The feature that stands out at this site is a helix tryptophan, part of a mostly greasy patch with lysines and an arginine around its edge. The target is a YqcC-like domain-containing protein from Gammaproteobacteria, and the binder is a 76-residue minibinder. None of this was measured: every structure and every effect on binding came out of a computer prediction.

Target sequence: MSTKHQQLPLLLNALTTALRASNLWQIEQPSTSALASRQPFCIDTLSFAQWLQFIFIEKMQEMLKKNLALPTQISLCPMAEEAFKEKGNTAAELINVIADIDELLSGKREQHLYVR

Starting binder: SKIDFSKLSPSELRRIIDEALDEMMDRAKEIEVQERLADLIGIFYFKPAKTKEELIKLAEEIEELYEEVYGEEIYQ

Here is the predicted structure of the unmutated complex.
Amino acid sequence: MSTKHQQLPLLLNALTTALRASNLWQIEQPSTSALASRQPFCIDTLSFAQWLQFIFIEKMQEMLKKNLALPTQISLCPMAEEAFKEKGNTAAELINVIADIDELLSGKREQHLYVR
Amino acid sequence: SKIDFSKLSPSELRRIIDEALDEMMDRAKEIEVQERLADLIGIFYFKPAKTKEELIKLAEEIEELYEEVYGEEIYQ
Repeated sequence: MSTKHQQLPLLLNALTTALRASNLWQIEQPSTSALASRQPFCIDTLSFAQWLQFIFIEKMQEMLKKNLALPTQISLCPMAEEAFKEKGNTAAELINVIADIDELLSGKREQHLYVR
Repeated sequence: SKIDFSKLSPSELRRIIDEALDEMMDRAKEIEVQERLADLIGIFYFKPAKTKEELIKLAEEIEELYEEVYGEEIYQ
């Protein structure tokens, strides 16, 4: 089991925690049609936080469960910084966790806000 | 490919790519295929929006991989 397969579950848990701490984790699932959007990041039907919770985490967990190779082409941090820019310091941990995920999977960290 | 991708809308291209990647996630068993598939998944789902030209190249790359591995046509 690779380092990515060992570390990604920890980062997905951290992402869940950060979404909850930022008041962005929601109990109610979006509609089936919203989740089936064919637009990039479901930009027409979901907020980025909803996309993280209901699409990204679910798809990554499915790949882990099926023991599939994990993506190396990923760049979520620019989207996260735009989506959460008005949250201020409240989103700092959330942005850092997303950048950690980008770095784990792709080896790149495109982060400009709240850089440690 | 029997499909002329240049005649498809970006929305139609996204649909066929999404369906193809979903099918391959269920079918791909060999590690080399899984690694190539994971890269395509990342490019399509986890990176910024693609132009129509970029979507066509992605659809062609998926088609080539599928036919190379399974000897079948993936798009209808």

That tryptophan is target Trp51. In the starting model, binder Phe46, in the loop after helix 2, packed on it and on target Phe56, Lys59, Met60, Pro71 and Ile74. Binder helix 1 ran past target Arg38 and Pro40, and helix 2 lined the target loop from Leu68 to Ser75. Each mutant below was built on the running best, and its substitutions were carried forward only if it was predicted to bind better.

## Mutant 1: R14T, M25Y, E35L, D39S

Quick pass on R14T, M25Y, E35L and D39S: the set seemed to hurt predicted binding badly compared with the starting design. Arg14 and Met25 sat on helix 1, packing on target Arg38/Pro40 and Glu62/Met63/Leu68. On helix 2, Glu35 hardly met Ala69, while Asp39 hydrogen-bonded to Thr72. The mutant's placement was too uncertain to read new contacts. One possible factor is that threonine is too short to replace Arg14's packing.

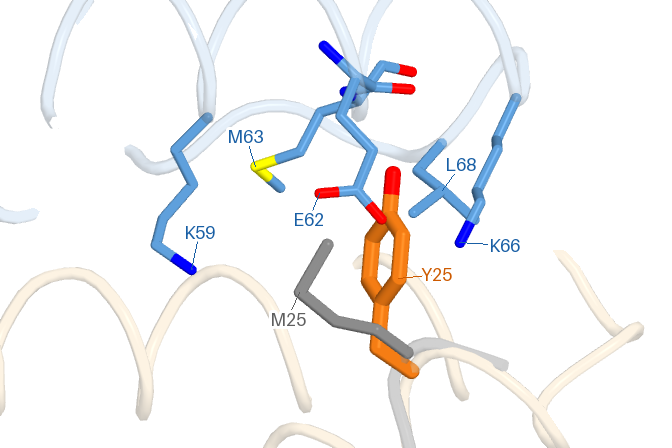
M25Y laid onto the earlier design's pose, old side chain gray, new one orange, and target Lys59, Glu62, Met63, Lys66 and Leu68 blue. The close-ups each come from a single predicted structure, whose polar contacts are dashed; the description keeps to bonds found in a majority of the models.

## Mutant 2: R14Q, D18S

Affinity annotation (R14Q, D18S): a large predicted decline from the running best, still the starting design. Both positions are on helix 1. Arg14 packed on target Arg38 and Pro40, and Asp18 had no steady partner. The model gave no trustworthy placement for Gln14 or Ser18, so the contacts don't explain the drop.

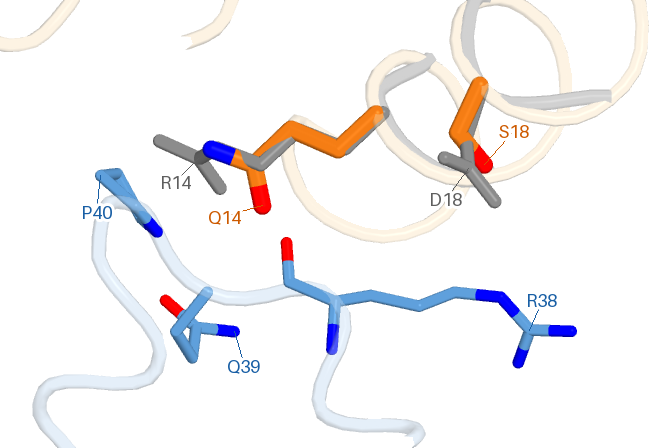
R14Q and D18S laid onto the earlier design's pose, near target Arg38, Gln39 and Pro40.

## Mutant 3: R14Q, D18S, M25E, F44I

R14Q, D18S, M25E and F44I together probably improved binding, and by a wide margin in the prediction, so this became the running best. Gln14 and Ser18 now hydrogen-bonded to the backbone of target Arg38. Glu25 replaced Met25's greasy packing with a salt bridge to Lys59, and Ile44, late in helix 2, only grazed Pro40. Unchanged Asp22 gained a salt bridge with Arg38. Removing Arg14's positive charge may have eased repulsion there. Since R14Q and D18S had failed as a pair, M25E, F44I or both mattered in this setting, but nothing separates them.

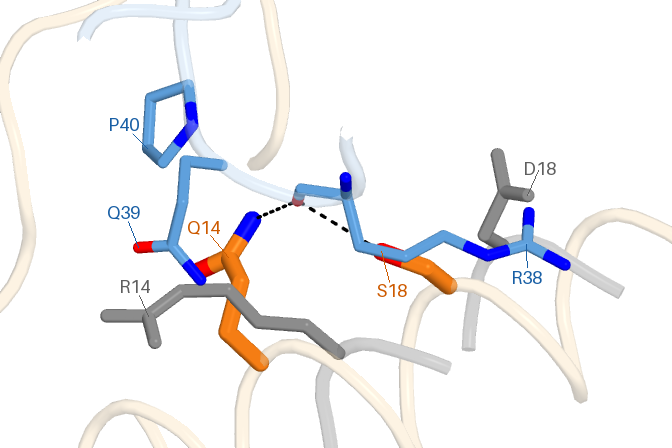
R14Q and D18S beside target Arg38, Gln39 and Pro40.

## Mutant 4: S11D, E19D, D22P, K47R

Quick pass on S11D, E19D, D22P and K47R: the combination seemed to hurt binding, with a large predicted loss. On helix 1, Asp11 found no steady contact, Asp19 picked up a salt bridge with target Arg38, and Pro22 lost the one Asp22 had made. In the loop, Arg47 kept Lys47's packing on Gln73, Ile74 and Ser75 but not its hydrogen bond to Gln73. Proline often disrupts a helix, so D22P may have cost more than that one contact.

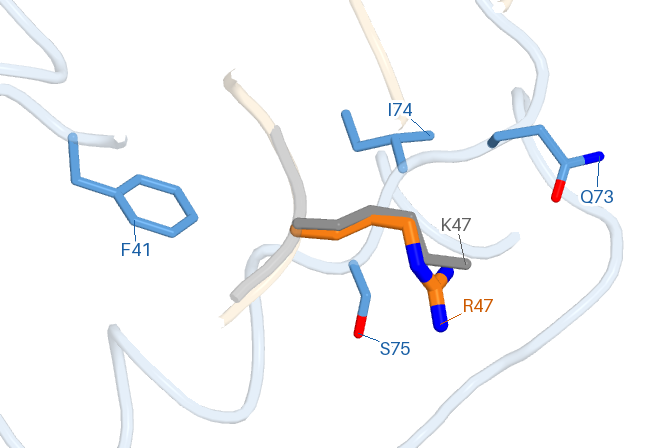
K47R with target Phe41, Gln73, Ile74 and Ser75.

## Mutant 5: S18E, K47R

Affinity annotation (S18E, K47R): a large predicted decline from the running best. Glu18 exchanged Ser18's hydrogen bond to the Arg38 backbone for a salt bridge with that residue, while neighboring Gln14 lost its own bond there and its packing on Gln39 and Pro40. Arg47 again lacked the hydrogen bond to Gln73. The longer glutamate may have crowded out Gln14, so an added salt bridge was no bargain.

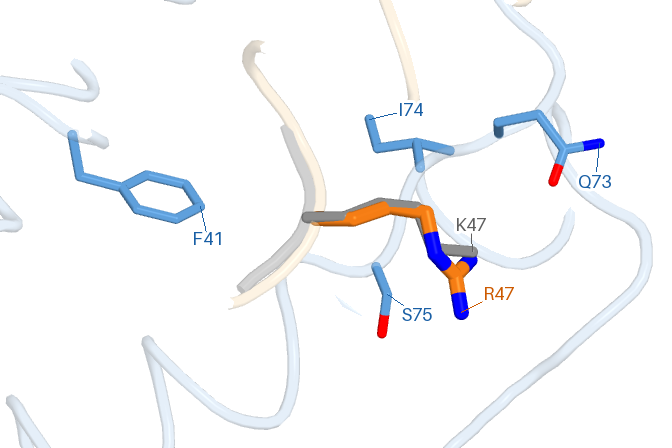
K47R with target Phe41, Gln73, Ile74 and Ser75.

## Mutant 6: I43N, F46Y

I43N and F46Y together probably made no real difference to binding, so the predicted running best stayed as it was. On helix 2, Asn43 packed on target Gln73 just as Ile43 had. Tyr46 kept Trp51, Met60, Pro71 and Ile74 but lost Phe56. Tyrosine is still a large aromatic, which may be why most of the packing survived.

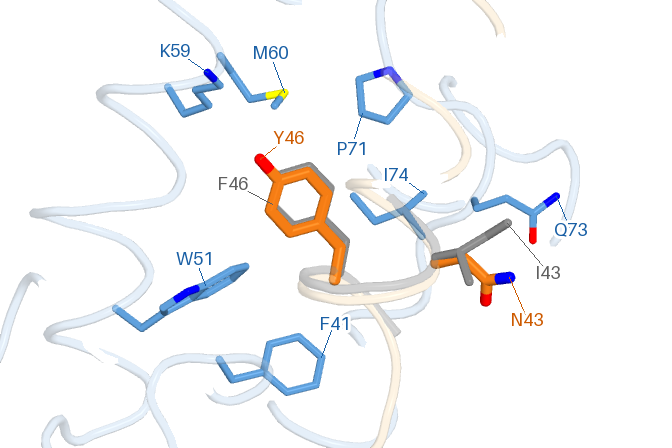
F46Y and I43N near target Phe41, Trp51, Lys59, Met60, Pro71, Gln73 and Ile74.

## Mutant 7: E25D, Y45L, K47Y, P48L

Quick pass on E25D, Y45L, K47Y and P48L: they seemed to hurt predicted binding severely. Beforehand, Glu25 held a salt bridge with target Lys59 and Lys47 hydrogen-bonded to Gln73, while Tyr45 and Pro48 made only marginal contacts. The new side chains had no reliable placement. Aspartate keeps the charge of Glu25 but is shorter, so it may not have reached Lys59.

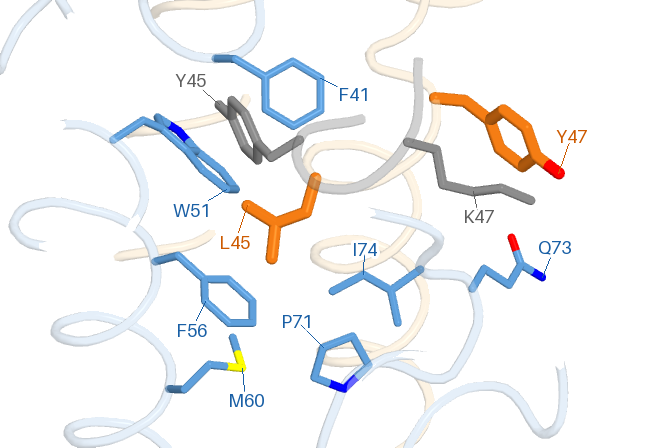
K47Y and Y45L near target Phe41, Trp51, Phe56, Met60, Pro71, Gln73 and Ile74.

## Mutant 8: I31P, F46Y

Affinity annotation (I31P, F46Y): a predicted improvement over the running best, and both substitutions were carried forward. Position 31, near the start of helix 2, touched nothing on the target before or after. Tyr46 kept every contact Phe46 had: Trp51, Phe56, Met60, Pro71, Ile74 and the backbone hydrogen bond with Ser75. These contacts don't explain the gain. Proline is often tolerated near the start of a helix, so I31P may have helped the binder's own fold, but that is a guess.

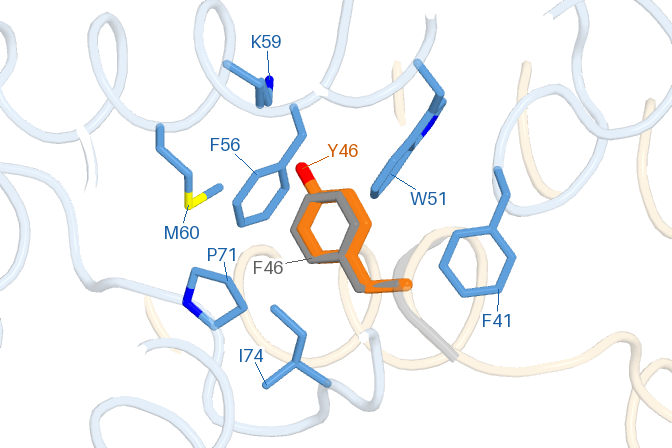
F46Y with target Phe41, Trp51, Phe56, Lys59, Met60, Pro71 and Ile74.

## Mutant 9: Y45Q, Y46R

Y45Q and Y46R together probably impaired binding, with a large predicted drop. Tyr45, at the end of helix 2, packed on target Arg38 and shared a backbone hydrogen bond with Phe41, and Tyr46 covered the Trp51 patch. Neither replacement was placed with confidence. Arginine puts a positive charge where an aromatic ring had packed on greasy residues, a likely mismatch.

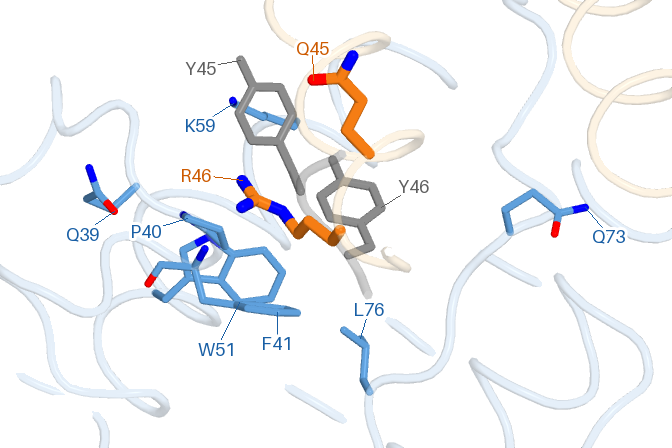
Y46R and Y45Q near target Gln39, Pro40, Phe41, Trp51, Lys59, Gln73 and Leu76.

## Mutant 10: E19D, G42K, I44L, Y45P

Quick pass on E19D, G42K, I44L and Y45P: another set that seemed to hurt predicted binding by a large margin. Glu19, Gly42 and Ile44 had only brushed the target, at Arg38, Pro71/Gln73 and Pro40. Tyr45 did more, through Arg38 and Phe41. The model reached no firm placement. Proline at 45 may have disturbed the end of helix 2, though the other three changes can't be cleared.

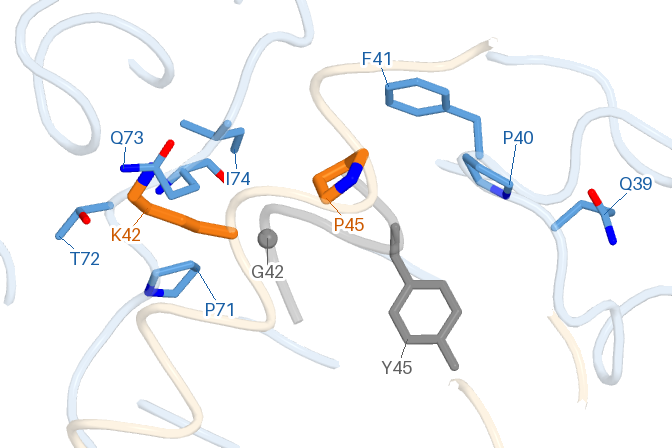
G42K and Y45P laid onto the earlier design's pose, near target Gln39, Pro40, Phe41, Pro71, Thr72, Gln73 and Ile74.

## Mutant 11: Q14R, S18E, G42A, Y46F

Affinity annotation (Q14R, S18E, G42A, Y46F): a large predicted decline from the running best. Arg14 kept the bond to the Arg38 backbone and added packing on Arg38 and Pro40, but Glu18 lost its contact and Asp22 its salt bridge with Arg38. Ala42 and Phe46 packed well, yet position 46 no longer had its backbone bond with Ser75. Arg14 may have put unwelcome positive charge beside Arg38.

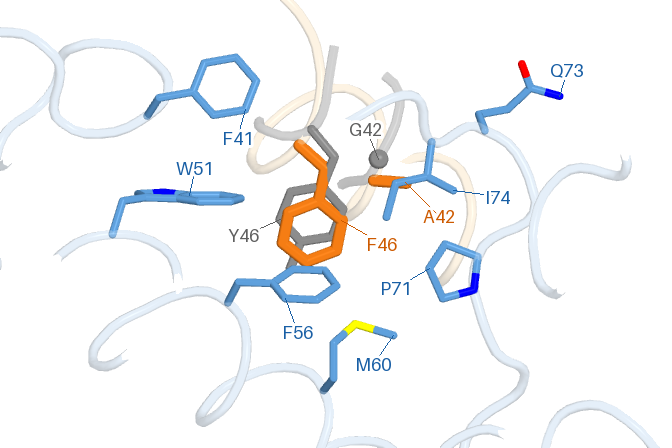
Y46F and G42A near target Phe41, Trp51, Phe56, Met60, Pro71, Gln73 and Ile74.

## Mutant 12: A38I, I41P, I43L, I44V

A38I, I41P, I43L and I44V, all on helix 2, probably impaired binding, again by a large predicted margin. Ala38 had packed on target Ala69 and Leu70, and Ile43 on Gln73, while Ile41 and Ile44 made slight contact with Lys59 and Pro40. No dependable new contacts were modeled. Proline in the middle of the helix is a plausible culprit, but it wasn't tested alone.

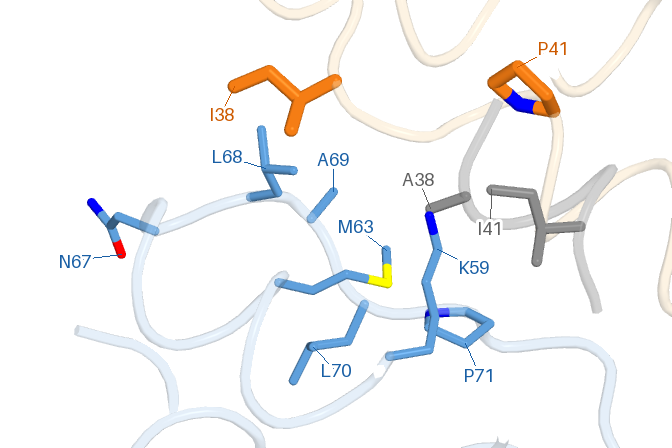
A38I and I41P laid onto the earlier design's pose, near target Lys59, Met63, Asn67, Leu68, Ala69, Leu70 and Pro71.

## Mutant 13: G42A, Y46F

Quick pass on G42A and Y46F: the pair seemed to hurt binding, with a large predicted loss. Ala42 packed on target Pro71, but Phe46 kept only Trp51, Phe56, Met60 and the Ser75 backbone bond, losing Pro71 and Ile74. Ala38 also let go of Ala69 and Leu70. Even alanine's small added bulk may have shifted helix 2.

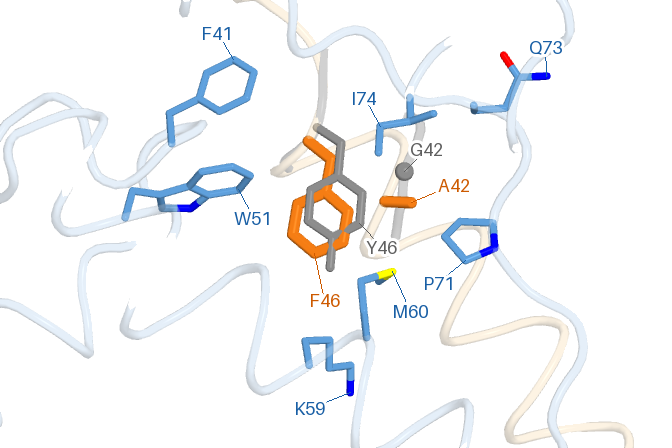
Y46F and G42A near target Phe41, Trp51, Lys59, Met60, Pro71, Gln73 and Ile74.

## Mutant 14: S18E, P48F

Affinity annotation (S18E, P48F): a steep predicted decline from the running best. Ser18 had packed on target Arg38, and Pro48, in the loop, had just grazed Phe41. Neither new side chain had a trustworthy position, so the contacts leave the result unexplained.

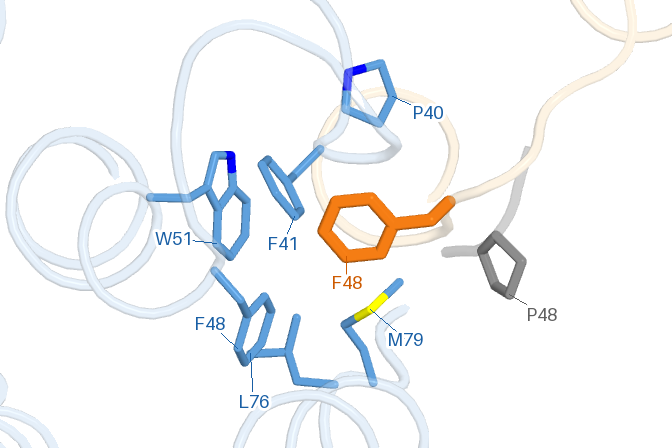
P48F near target Pro40, Phe41, Phe48, Trp51, Leu76 and Met79.

## Mutant 15: E19K, D22E, Y46L, K47L

E19K, D22E, Y46L and K47L together probably impaired binding, with a large predicted loss. They altered the Asp22 salt bridge with target Arg38, Tyr46's packing around Trp51 and Lys47's hydrogen bond to Gln73, and no confident replacements appeared. Leucine at 47 can't make a side-chain hydrogen bond, one likely cost among several.

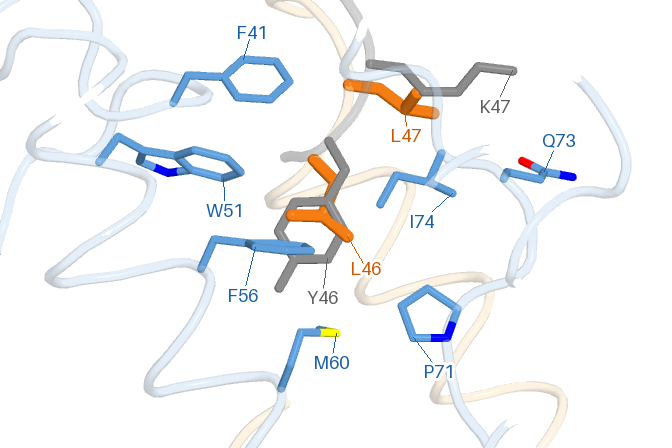
Y46L and K47L near target Phe41, Trp51, Phe56, Met60, Pro71, Gln73 and Ile74.

## Mutant 16: Q14V, I43W

Quick pass on Q14V and I43W: they seemed to hurt binding, and the predicted drop was large. Val14 packed on target Gln39 but lost Gln14's bond to the Arg38 backbone, which a nonpolar side chain can't make. Trp43 stayed on Gln73, much as Ile43 had, while Lys47 lost its hydrogen bond there.

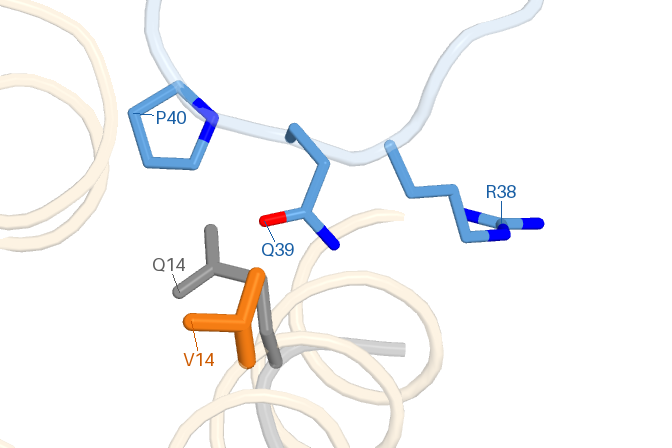
Q14V with target Arg38, Gln39 and Pro40.

## Mutant 17: Q14T, A38V, I43H, I44M

Affinity annotation (Q14T, A38V, I43H, I44M): a clear predicted decline from the running best. Thr14 only skimmed target Arg38 and Gln39, and His43 loosened its hold on Gln73. Val38 packed on Met63, Leu70 and Pro71, and Met44 gained Pro40. The extra greasy contact may not have repaid the lost hydrogen bond at position 14.

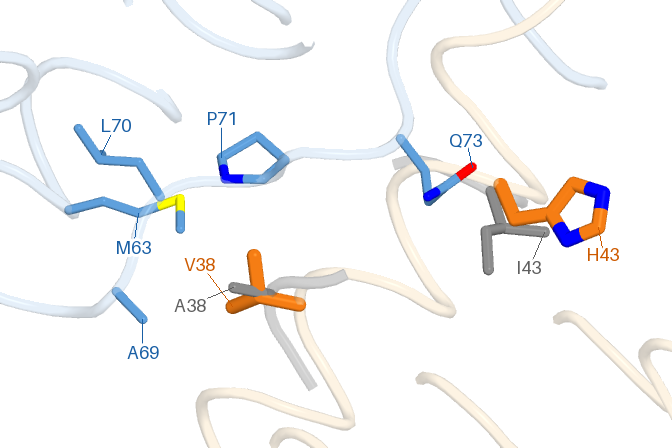
A38V and I43H near target Met63, Ala69, Leu70, Pro71 and Gln73.

## Mutant 18: D39V, Y46F

D39V and Y46F together probably impaired binding, a plain predicted loss. Phe46 kept all of Tyr46's listed contacts. Val39 gave up both of Asp39's hydrogen bonds to Thr72, one to its backbone, and merely brushed Thr72 and Gln73. The contacts point toward position 39, where valine's side chain can't hydrogen-bond, but the pair was never split.

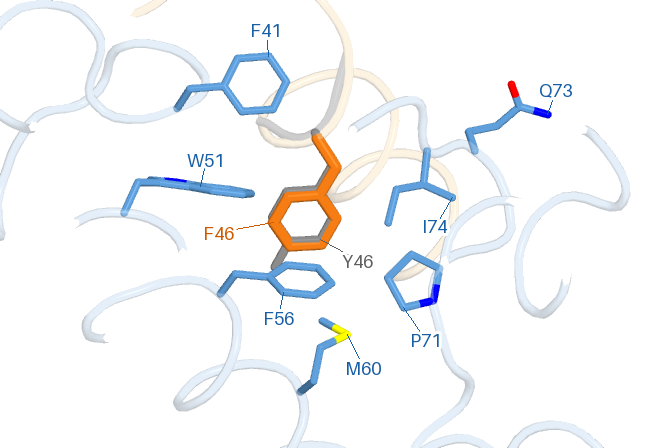
Y46F with target Phe41, Trp51, Phe56, Met60, Pro71, Gln73 and Ile74.

The overall best was therefore mutant 8, which carries R14Q, D18S, M25E, I31P, F44I and F46Y and is predicted to bind far better than the start.

Final binder: SKIDFSKLSPSELQRIISEALDEMEDRAKEPEVQERLADLIGIIYYKPAKTKEELIKLAEEIEELYEEVYGEEIYQ

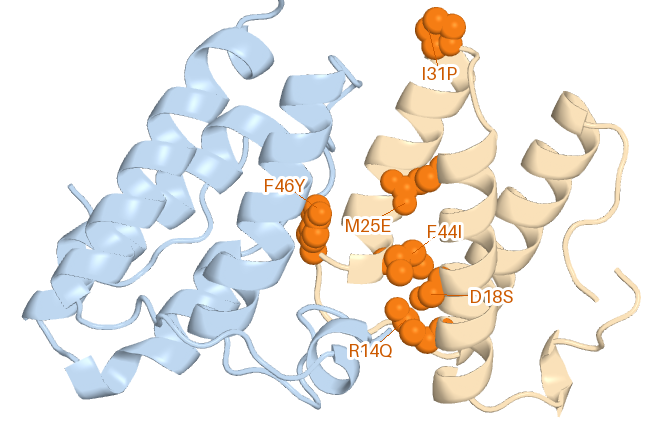
The whole final complex, target pale blue and binder pale orange, with side chains that differ from the start as orange spheres.

## What this target wants from a binder

The predictions favor a large aromatic at position 46, over Trp51, Phe56, Met60, Pro71 and Ile74. Arginine and leucine there came with large losses. Tyrosine sits in the best design, but its edge over phenylalanine was never isolated.

Around target Arg38, they favor glutamine at 14, serine at 18 and aspartate at 22: short or polar groups plus one acid. Every mutant with glutamate at 18 did worse, always alongside other changes. Glutamate at 25 suits Lys59, and lysine at 47 suits Gln73. Arginine at 47 lost that hydrogen bond both times.

Along the 69–73 loop, aspartate at 39 serves Thr72, and small residues at 38 and 42 look safest. Position 43 seems more forgiving, since asparagine came through in a neutral pair. Proline is best avoided at 22, 41 and 45, although position 31 accepted it. Most of these lessons come from grouped substitutions, so treat them as leads to test one at a time.